Student: What is the target?

Tutor: UreE from cyanobacteria, an accessory protein that helps supply nickel to urease. The site is a helix with its neighbouring loops and strands.

Student: The target sequence is: MWTARHYFGNIQDQSELKHQIQQETYLEVEITPEENRKGRIYTQTRQGNPIGIIKERFQSLREGDIFKTDQGHWLLITLQRETVMVVQWDSQISYQLQDFINFGHVLGNHHYPIQIQENCLYIKLVTEPKMMEALIHSLGIPGLEIRYEEYQADTLTFYTHHSH

The starting binder, an 81-residue miniprotein, is: QSNLFVSLSAKSPAVLRKALEIASYVYDARYKAREAIKASGDEKALKEFEKAWKKLEKELAKAFKKFIEEEEKKEEEKKKQ

A model of the two together, with the target as the first chain:
Amino acid sequence: MWTARHYFGNIQDQSELKHQIQQETYLEVEITPEENRKGRIYTQTRQGNPIGIIKERFQSLREGDIFKTDQGHWLLITLQRETVMVVQWDSQISYQLQDFINFGHVLGNHHYPIQIQENCLYIKLVTEPKMMEALIHSLGIPGLEIRYEEYQADTLTFYTHHSH
Amino acid sequence: QSNLFVSLSAKSPAVLRKALEIASYVYDARYKAREAIKASGDEKALKEFEKAWKKLEKELAKAFKKFIEEEEKKEEEKKKQ
């Protein structure tokens, strides 16, 4: 098993590092949100190599972080991407508040993690999106537009329905 | 099923965001709390919970009515220029 403990920087912050890594052979690993909460991560590279990553427990890895393994390999960190549903309402419509309360009630009952910014509701897709689309349409709220966007796990903060 | 908010309308994104946010969080919490009380078998506690919940919904409706009035007042003041 290979071990990565020497942090070199981040390719999004350091253009020289980005250029160097692009010219060299490197391993890649995709880190899940669950793995990113640990100080020691045991997983596999995209190439299938068992690997251990050692970091500070509360230090989150970022997209583009670069490590060097004890065996001299470059390791590029990527974060698992998540698809989110975006529901956008029309800012020019006067809505019945009961409709938006009913909408929130449905979201709460299905325990969907959400984030809301401006006139956009972001819903983390943890189950089948077709069911959620049908529920939203059944609410009969005019002017809603539904689209799907991909986000890195650390880009949006979603409300958790976790009691701890 | 609640009709406490039927007479209220809003255009303000701030009000609509808050309605979605609060309803999502509050009804998820209600579901979890109600299930825990049901699992305990304490029928008196469940009855008291439902009473408290009903009172909370009324207070939420009052708070939203006030919030909507405040947002409309801000828009009217901007139009006086």

How do we follow the changes?

Tutor: Each step alters the template, the best binder so far. Residues numbered up to 81 here are the binder's, and those from 89 upward are the target's. All structures and binding effects come from computation, not measurement.

Student: Asp28, on the binder's first helix, touches target Gly108 and His161 and hydrogen-bonds to His111. With Asp28His, does predicted binding drop?

Tutor: No, it holds steady. Histidine keeps those contacts and adds a hydrogen bond to the Gly108 backbone, so the negative charge seems dispensable. The template stays.

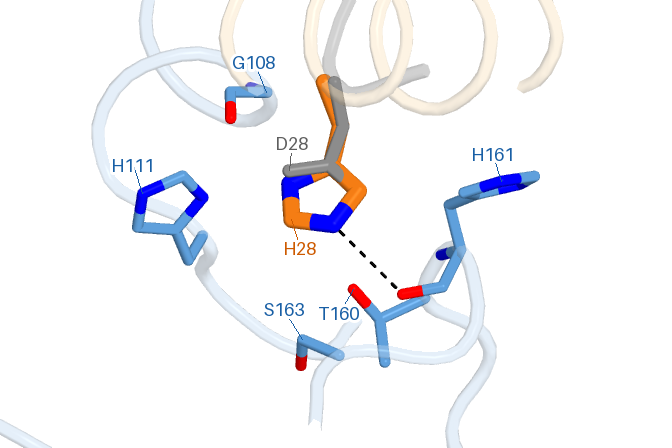
Asp28His near Gly108, His111 and His161, with the old side chain gray, the new one orange and target residues blue. Each close-up shows one of several predicted models, with close polar atoms joined by dashes; the description keeps to bonds found in a majority of the models.

Student: Tighter or looser predicted binding after Asp28Ala, at that same spot beside His111?

Tutor: Tighter, and this becomes the template. Alanine touches only Gly108, while binder Phe5 gains a backbone hydrogen bond with Gln98 and Tyr27 reaches Ile101. Perhaps a small side chain lets the binder settle differently.

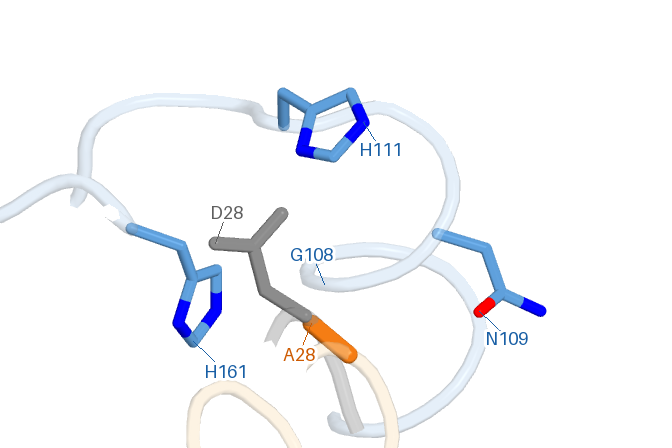
Asp28Ala with target Gly108, Asn109, His111 and His161.

Student: Binder Arg17 lies against Trp89, Ile116, Gln117 and Glu118, hydrogen-bonding to the Glu118 backbone. Is Arg17Leu expected to bind worse?

Tutor: Yes, worse, so arginine stays. Leucine keeps Trp89 and Ile116 and reaches Asn119, but cannot make that hydrogen bond. Losing a positive charge near acidic Glu118 may also matter.

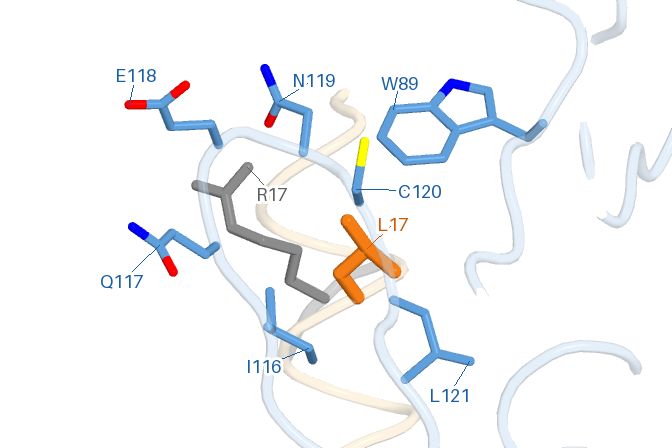
Arg17Leu with target Trp89 and the stretch from Ile116 to Leu121.

Student: Binder Tyr27 rests on Ile101 and His105. Does Tyr27Phe leave predicted binding increased, decreased or unchanged?

Tutor: Essentially unchanged, and tyrosine stays. Phenylalanine keeps both contacts, suggesting that the hydroxyl adds little.

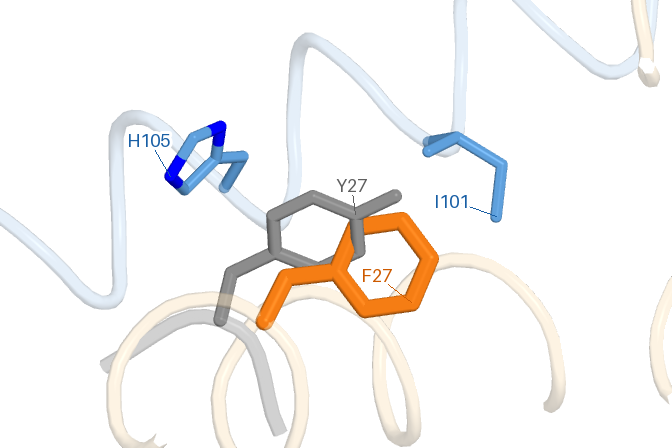
Tyr27Phe beside target Ile101 and His105.

Student: Next come Leu8Lys, Pro13Val, Ser24Thr and Ala28Asp together. Leu8 touches Leu97 and pairs with its backbone, Pro13 grazes Trp89 and Glu118, Ser24 meets Gly104 and hydrogen-bonds to His161 through backbone, and Ala28 touches Gly108. The predicted effect?

Tutor: Improvement, and all four enter the template. Lys8 keeps the backbone bond, Val13 packs against Glu118 and Asn119, and Asp28 regains His111. Thr24 touches Gly104, Leu107 and Ile114, its extra methyl plausibly filling a hydrophobic gap. No single change can take the credit, especially as alanine beat aspartate at 28 earlier.

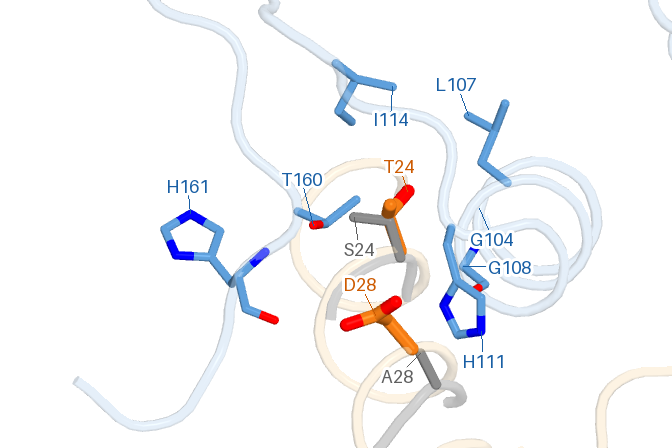
Ser24Thr and Ala28Asp with target Gly104, Leu107, Gly108, His111 and Ile114.

Student: Now Val13Ile, Leu16Glu, Thr24Ile and Tyr31Phe. Val13 and Thr24 sit as you describe, Leu16 nestles among Trp89, Tyr95 and Phe100, and Tyr31 touches His111. Does modelled binding drop?

Tutor: Yes, sharply, and the template stands. The binder shifts, although all four positions keep their partners. Glu16 puts a charge among aromatic rings and against Leu97, which is probably costly, but this step cannot separate the changes.

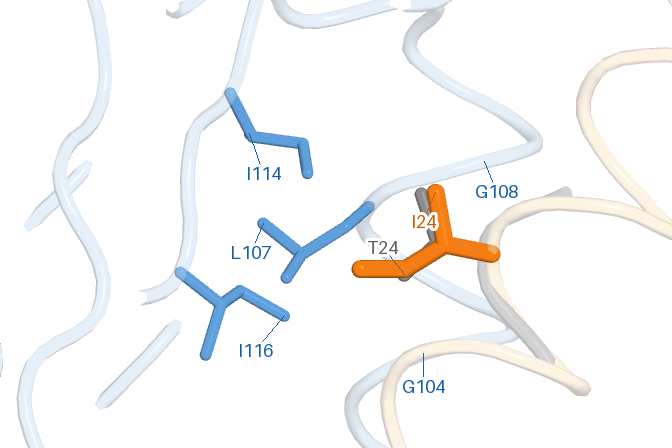
Thr24Ile with target Gly104, Leu107, Ile114 and Ile116.

Student: Ser9, in the binder's opening loop, only skims the stretch from Ser94 to Leu97. Is Ser9Val predicted to be tighter or looser?

Tutor: Neither, really, so serine stays. Valine rests on Ser94, a small polar residue that presumably offers little hydrophobic surface.

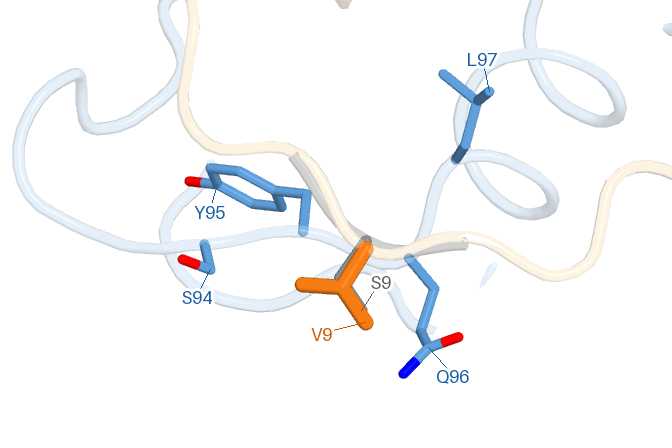
Ser9Val beside target Ser94, Tyr95, Gln96 and Leu97.

Student: Take Gln1Thr, Lys11Tyr, Tyr27His and Tyr31Glu. Gln1 brushes His105, Lys11 touches Gln92 and Ile93 and hydrogen-bonds to the Gln92 backbone, Tyr27 rests on His105, and Tyr31 on His111. Should we expect worse binding?

Tutor: Yes, far worse, so none is kept. Thr1 grazes Gln98, Tyr11 trades its hydrogen bond for contact with Leu97, His27 touches His105 and Gly108, and Glu31 leaves His111 for Asn109. Lost contacts at both ends of the site may add up.

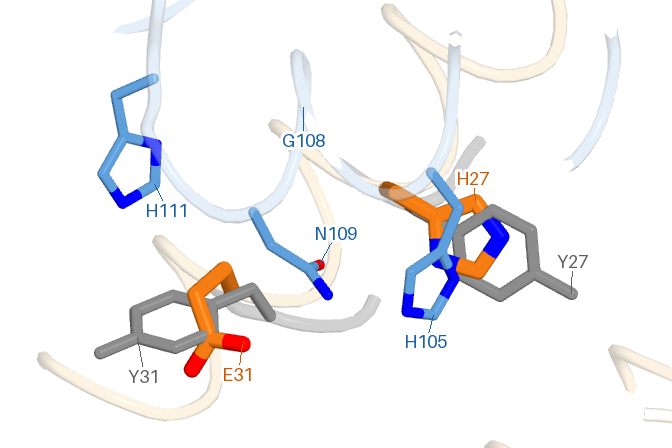
Tyr27His and Tyr31Glu with target His105, Gly108, Asn109 and His111.

Student: Val6, in the binder's loop, touches Leu97 and Ile101 and makes a backbone hydrogen bond to Gln98. How would you classify the predicted effect of Val6Ala on binding?

Tutor: About unchanged, and valine stays. Alanine hardly reaches Gln98, but binder Ser2 now bonds to it, Gln1 bonds to Asn102, and Phe5 meets Leu97. The loop seems able to rearrange and compensate.

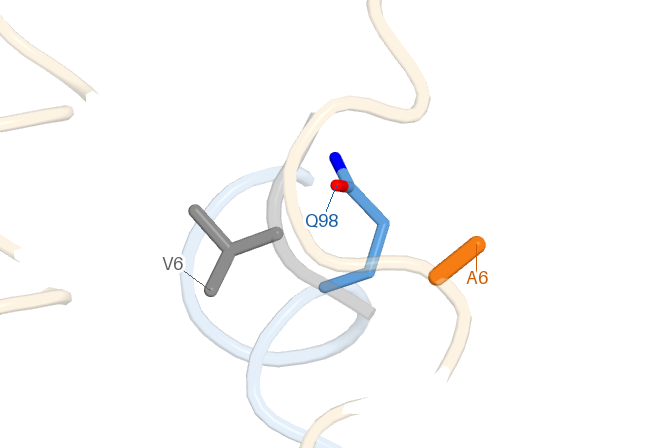
Val6Ala near target Gln98, with the old binder laid onto the new pose.

Student: What about Gln1Thr, Leu16Met, Arg17Val and Thr24Ser? Gln1 brushes His105, Leu16 sits among the aromatic rings, Arg17 now touches just Ile116, and Thr24 meets Gly104, Leu107 and Ile114. A verdict on the prediction?

Tutor: Decline. It is steep, and the template stands. The binder shifts, Thr1 has no lasting contact, and Met16 leaves Trp89, which Val17 now touches. Ser24 keeps only Gly104. That fits a useful methyl at 24, though any of the four could contribute.

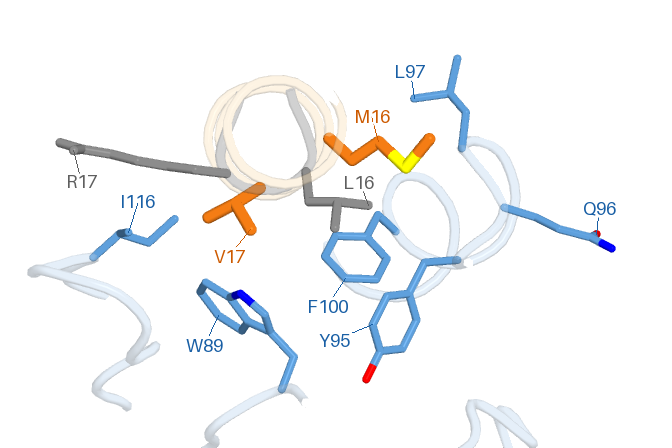
Leu16Met and Arg17Val with target Trp89, Tyr95, Leu97, Phe100 and Ile116.

Student: Consider Leu4Ala, Ala10Leu, Glu21Tyr and Ala23Gln. Leu4 touches Ile101 and bonds through backbone to Gln98, Ala10 pairs backbones with Tyr95 and touches Leu97, Glu21 lies on Ile116, and Ala23 faces Ile101 and Gly104. Does predicted binding fall?

Tutor: Yes, a long way, so these are dropped. Ala4 loses its hold, as does binder Val6, while the other three changed positions keep their partners. Larger side chains at 10 and 23 might crowd the interface, but the contacts don't single out a cause.

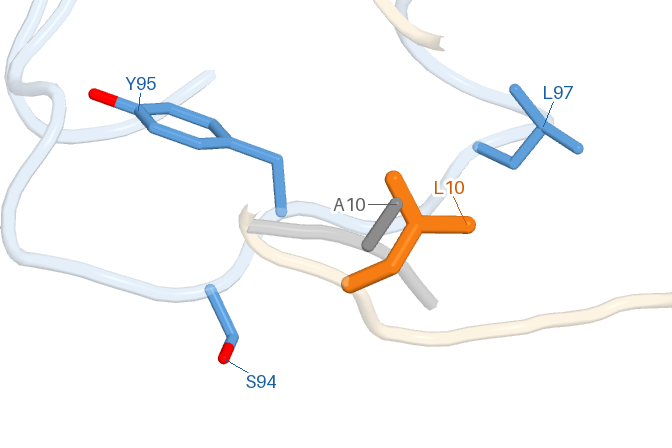
Ala10Leu beside target Ser94, Tyr95 and Leu97.

Student: Back to Val6, against Leu97, Gln98 and Ile101. Tighter or looser in the prediction after Val6Leu?

Tutor: Neither, and valine stays. Leucine keeps the Gln98 bond and Ile101, while binder Lys8 picks up packing on Leu97. This position appears tolerant of modest differences in size.

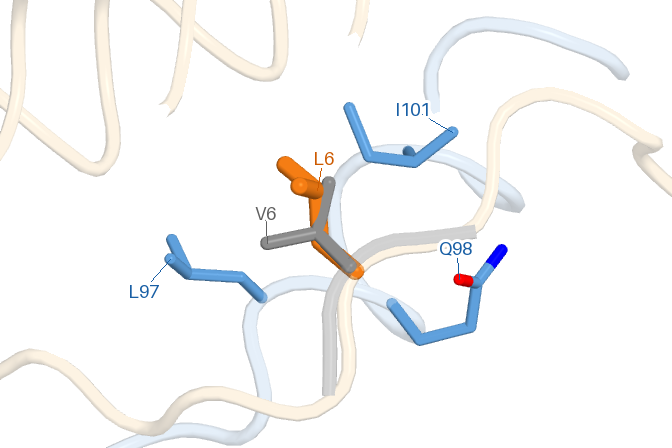
Val6Leu with target Leu97, Gln98 and Ile101.

Student: Now Leu16Tyr, Tyr27Leu, Asp28Leu and Phe64Tyr. Leu16 meets Trp89, Tyr95 and Phe100, Tyr27 meets His105, and Asp28 meets Gly108 and His111. Phe64, on the second helix, grazes Leu97 and Ile101. Is this variant expected to bind worse?

Tutor: Yes, much worse, and it is set aside. The prediction finds no reliable placement for the binder, so there are no new contacts to interpret. Tyrosine may overfill the space at 16, but that is a guess.

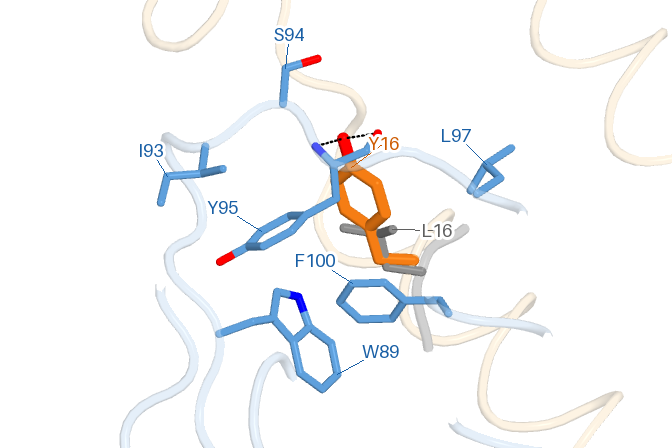
Leu16Tyr with target Trp89, Tyr95, Leu97 and Phe100.

Student: Binder Ala10 touches Leu97 and shares a backbone hydrogen bond with Tyr95. With Ala10Arg alone, is predicted binding increased, decreased or unchanged?

Tutor: Greatly decreased, so alanine stays. Arginine lies on Ser94, losing both the backbone bond and Leu97, and binder Leu4 and Val6 lose packing too. A long, charged side chain probably cannot fit while the backbones stay paired.

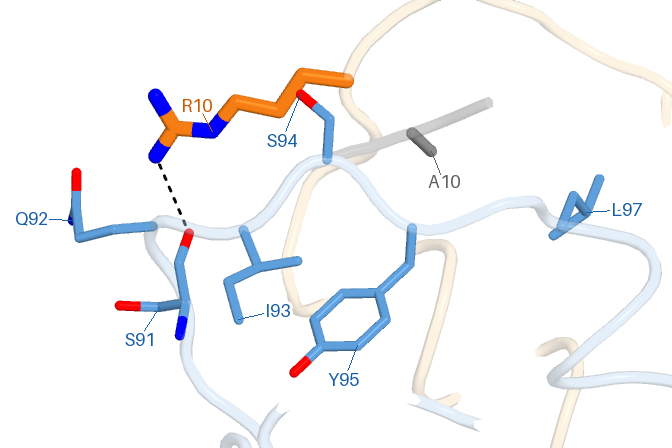
Ala10Arg with target residues Ser91 to Tyr95 and Leu97.

Student: Next are Val6Phe, Ala19Val, Leu20Thr and Glu21Trp. Val6 touches Leu97, Gln98 and Ile101, Ala19 skims Leu97, Phe100 and Ile101, Leu20 sits against Phe100, Phe103, Ile116 and Leu121, and Glu21 lies on Ile116. A verdict on the predicted consequence?

Tutor: Decline, and the template stands. Phe6 keeps Gln98 and Ile101, Val19 packs against Phe100 and Ile101, and Trp21 spreads over Ile114, Gln115, Ile116 and Tyr159. Thr20, however, retains only Ile116. Poorer filling of that hydrophobic pocket may outweigh the added contacts.

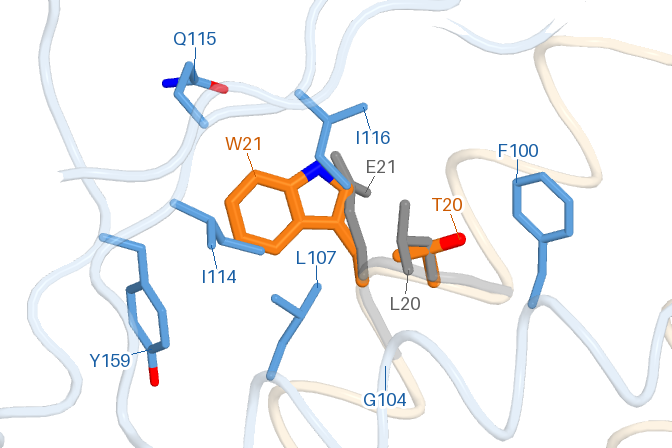
Leu20Thr and Glu21Trp with target Phe100, Ile114, Gln115, Ile116 and Tyr159.

Student: Binder Phe5 now only brushes Gln98. Does Phe5Tyr make modelled binding drop?

Tutor: No, it stays about level, and phenylalanine remains. Tyrosine is just as peripheral, so its hydroxyl apparently finds nothing useful on the target.

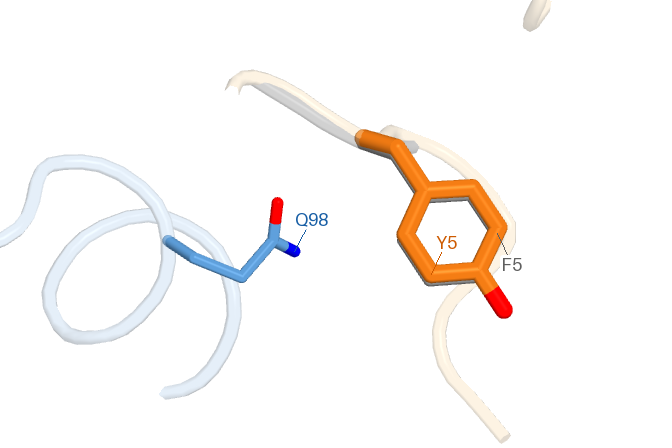
Phe5Tyr near target Gln98.

Student: Val15, early in the binder's first helix, leans on Leu97. Would Val15Trp be predicted tighter or looser?

Tutor: Much looser, so valine stays. Tryptophan makes no stable target contact, and binder Leu4 and Val6 lose contacts as well. The large ring probably cannot use valine's space and disturbs the neighbouring loop.

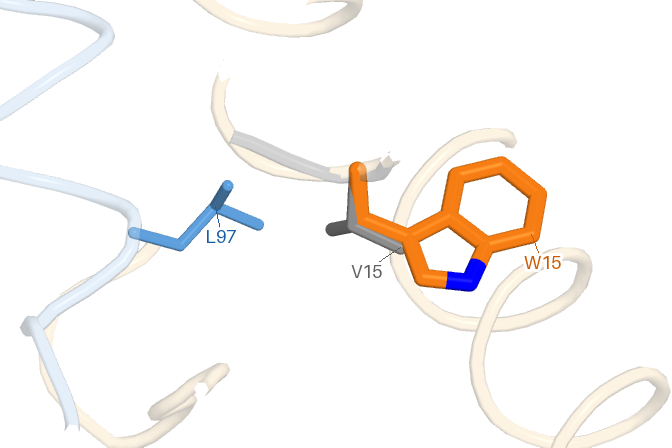
Val15Trp near target Leu97.

Student: Ser9 again, skimming Ser94 to Leu97. Is Ser9Gln expected to bind worse?

Tutor: No, about equally, and serine stays. Glutamine lies along Tyr95 and Gln96. As with valine here, added contact brings no clear gain, perhaps because the position is at the interface's edge.

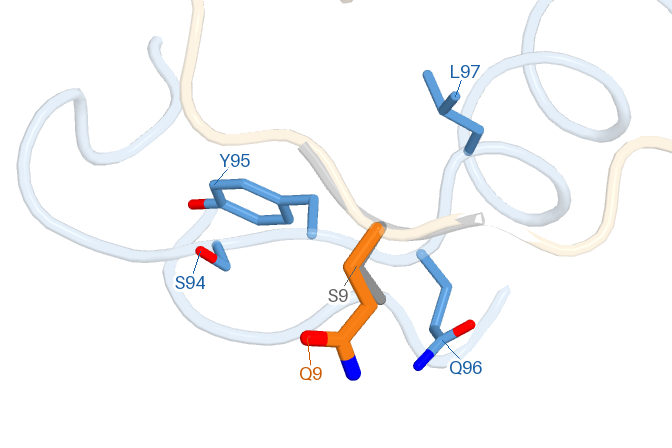
Ser9Gln beside target Ser94, Tyr95, Gln96 and Leu97.

Student: Which design comes out best?

Tutor: The one from the fifth step, with a confidently modelled interface and better predicted binding than the start. It differs by Leu8Lys, Pro13Val and Ser24Thr, since position 28 returns to aspartate.

Its sequence is: QSNLFVSKSAKSVAVLRKALEIATYVYDARYKAREAIKASGDEKALKEFEKAWKKLEKELAKAFKKFIEEEEKKEEEKKKQ

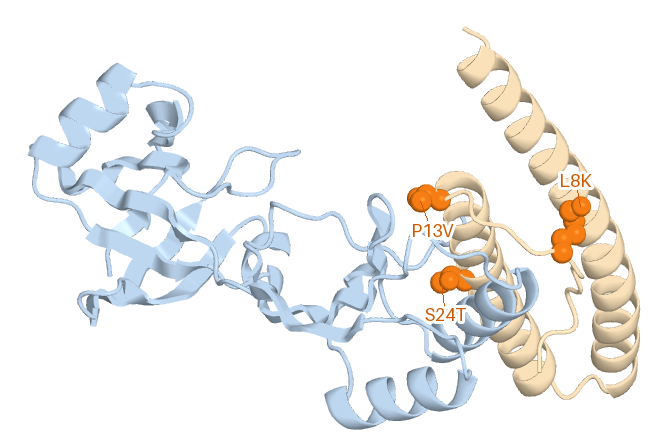
The final complex, with the target pale blue, the binder pale orange and side chains that differ from the start as orange spheres.

Student: So what does this target want from a binder?

Tutor: The predictions favor a helix with a nonpolar face against the target, and a loop pairing with the backbone of target Tyr95 and Leu97 through binder positions 10 and 8. Single changes support small alanine at 10, compact valine at 15 and arginine over leucine at 17.

Less certainly, because the evidence comes from grouped changes, they favor Leu16 among target Trp89, Tyr95 and Phe100, Leu20 against Phe100, Phe103, Ile116 and Leu121, and Thr24 beside Leu107 and Ile114. Either tyrosine or phenylalanine serves at 27, over target His105. Positions 5, 6 and 9 tolerate the single changes tried, and 28 does not need its hydrogen bond to His111.

They disfavor bulk at 10 and 15, and probably charge at 16 or a short polar residue at 20. Extra contacts alone do not ensure better predicted binding.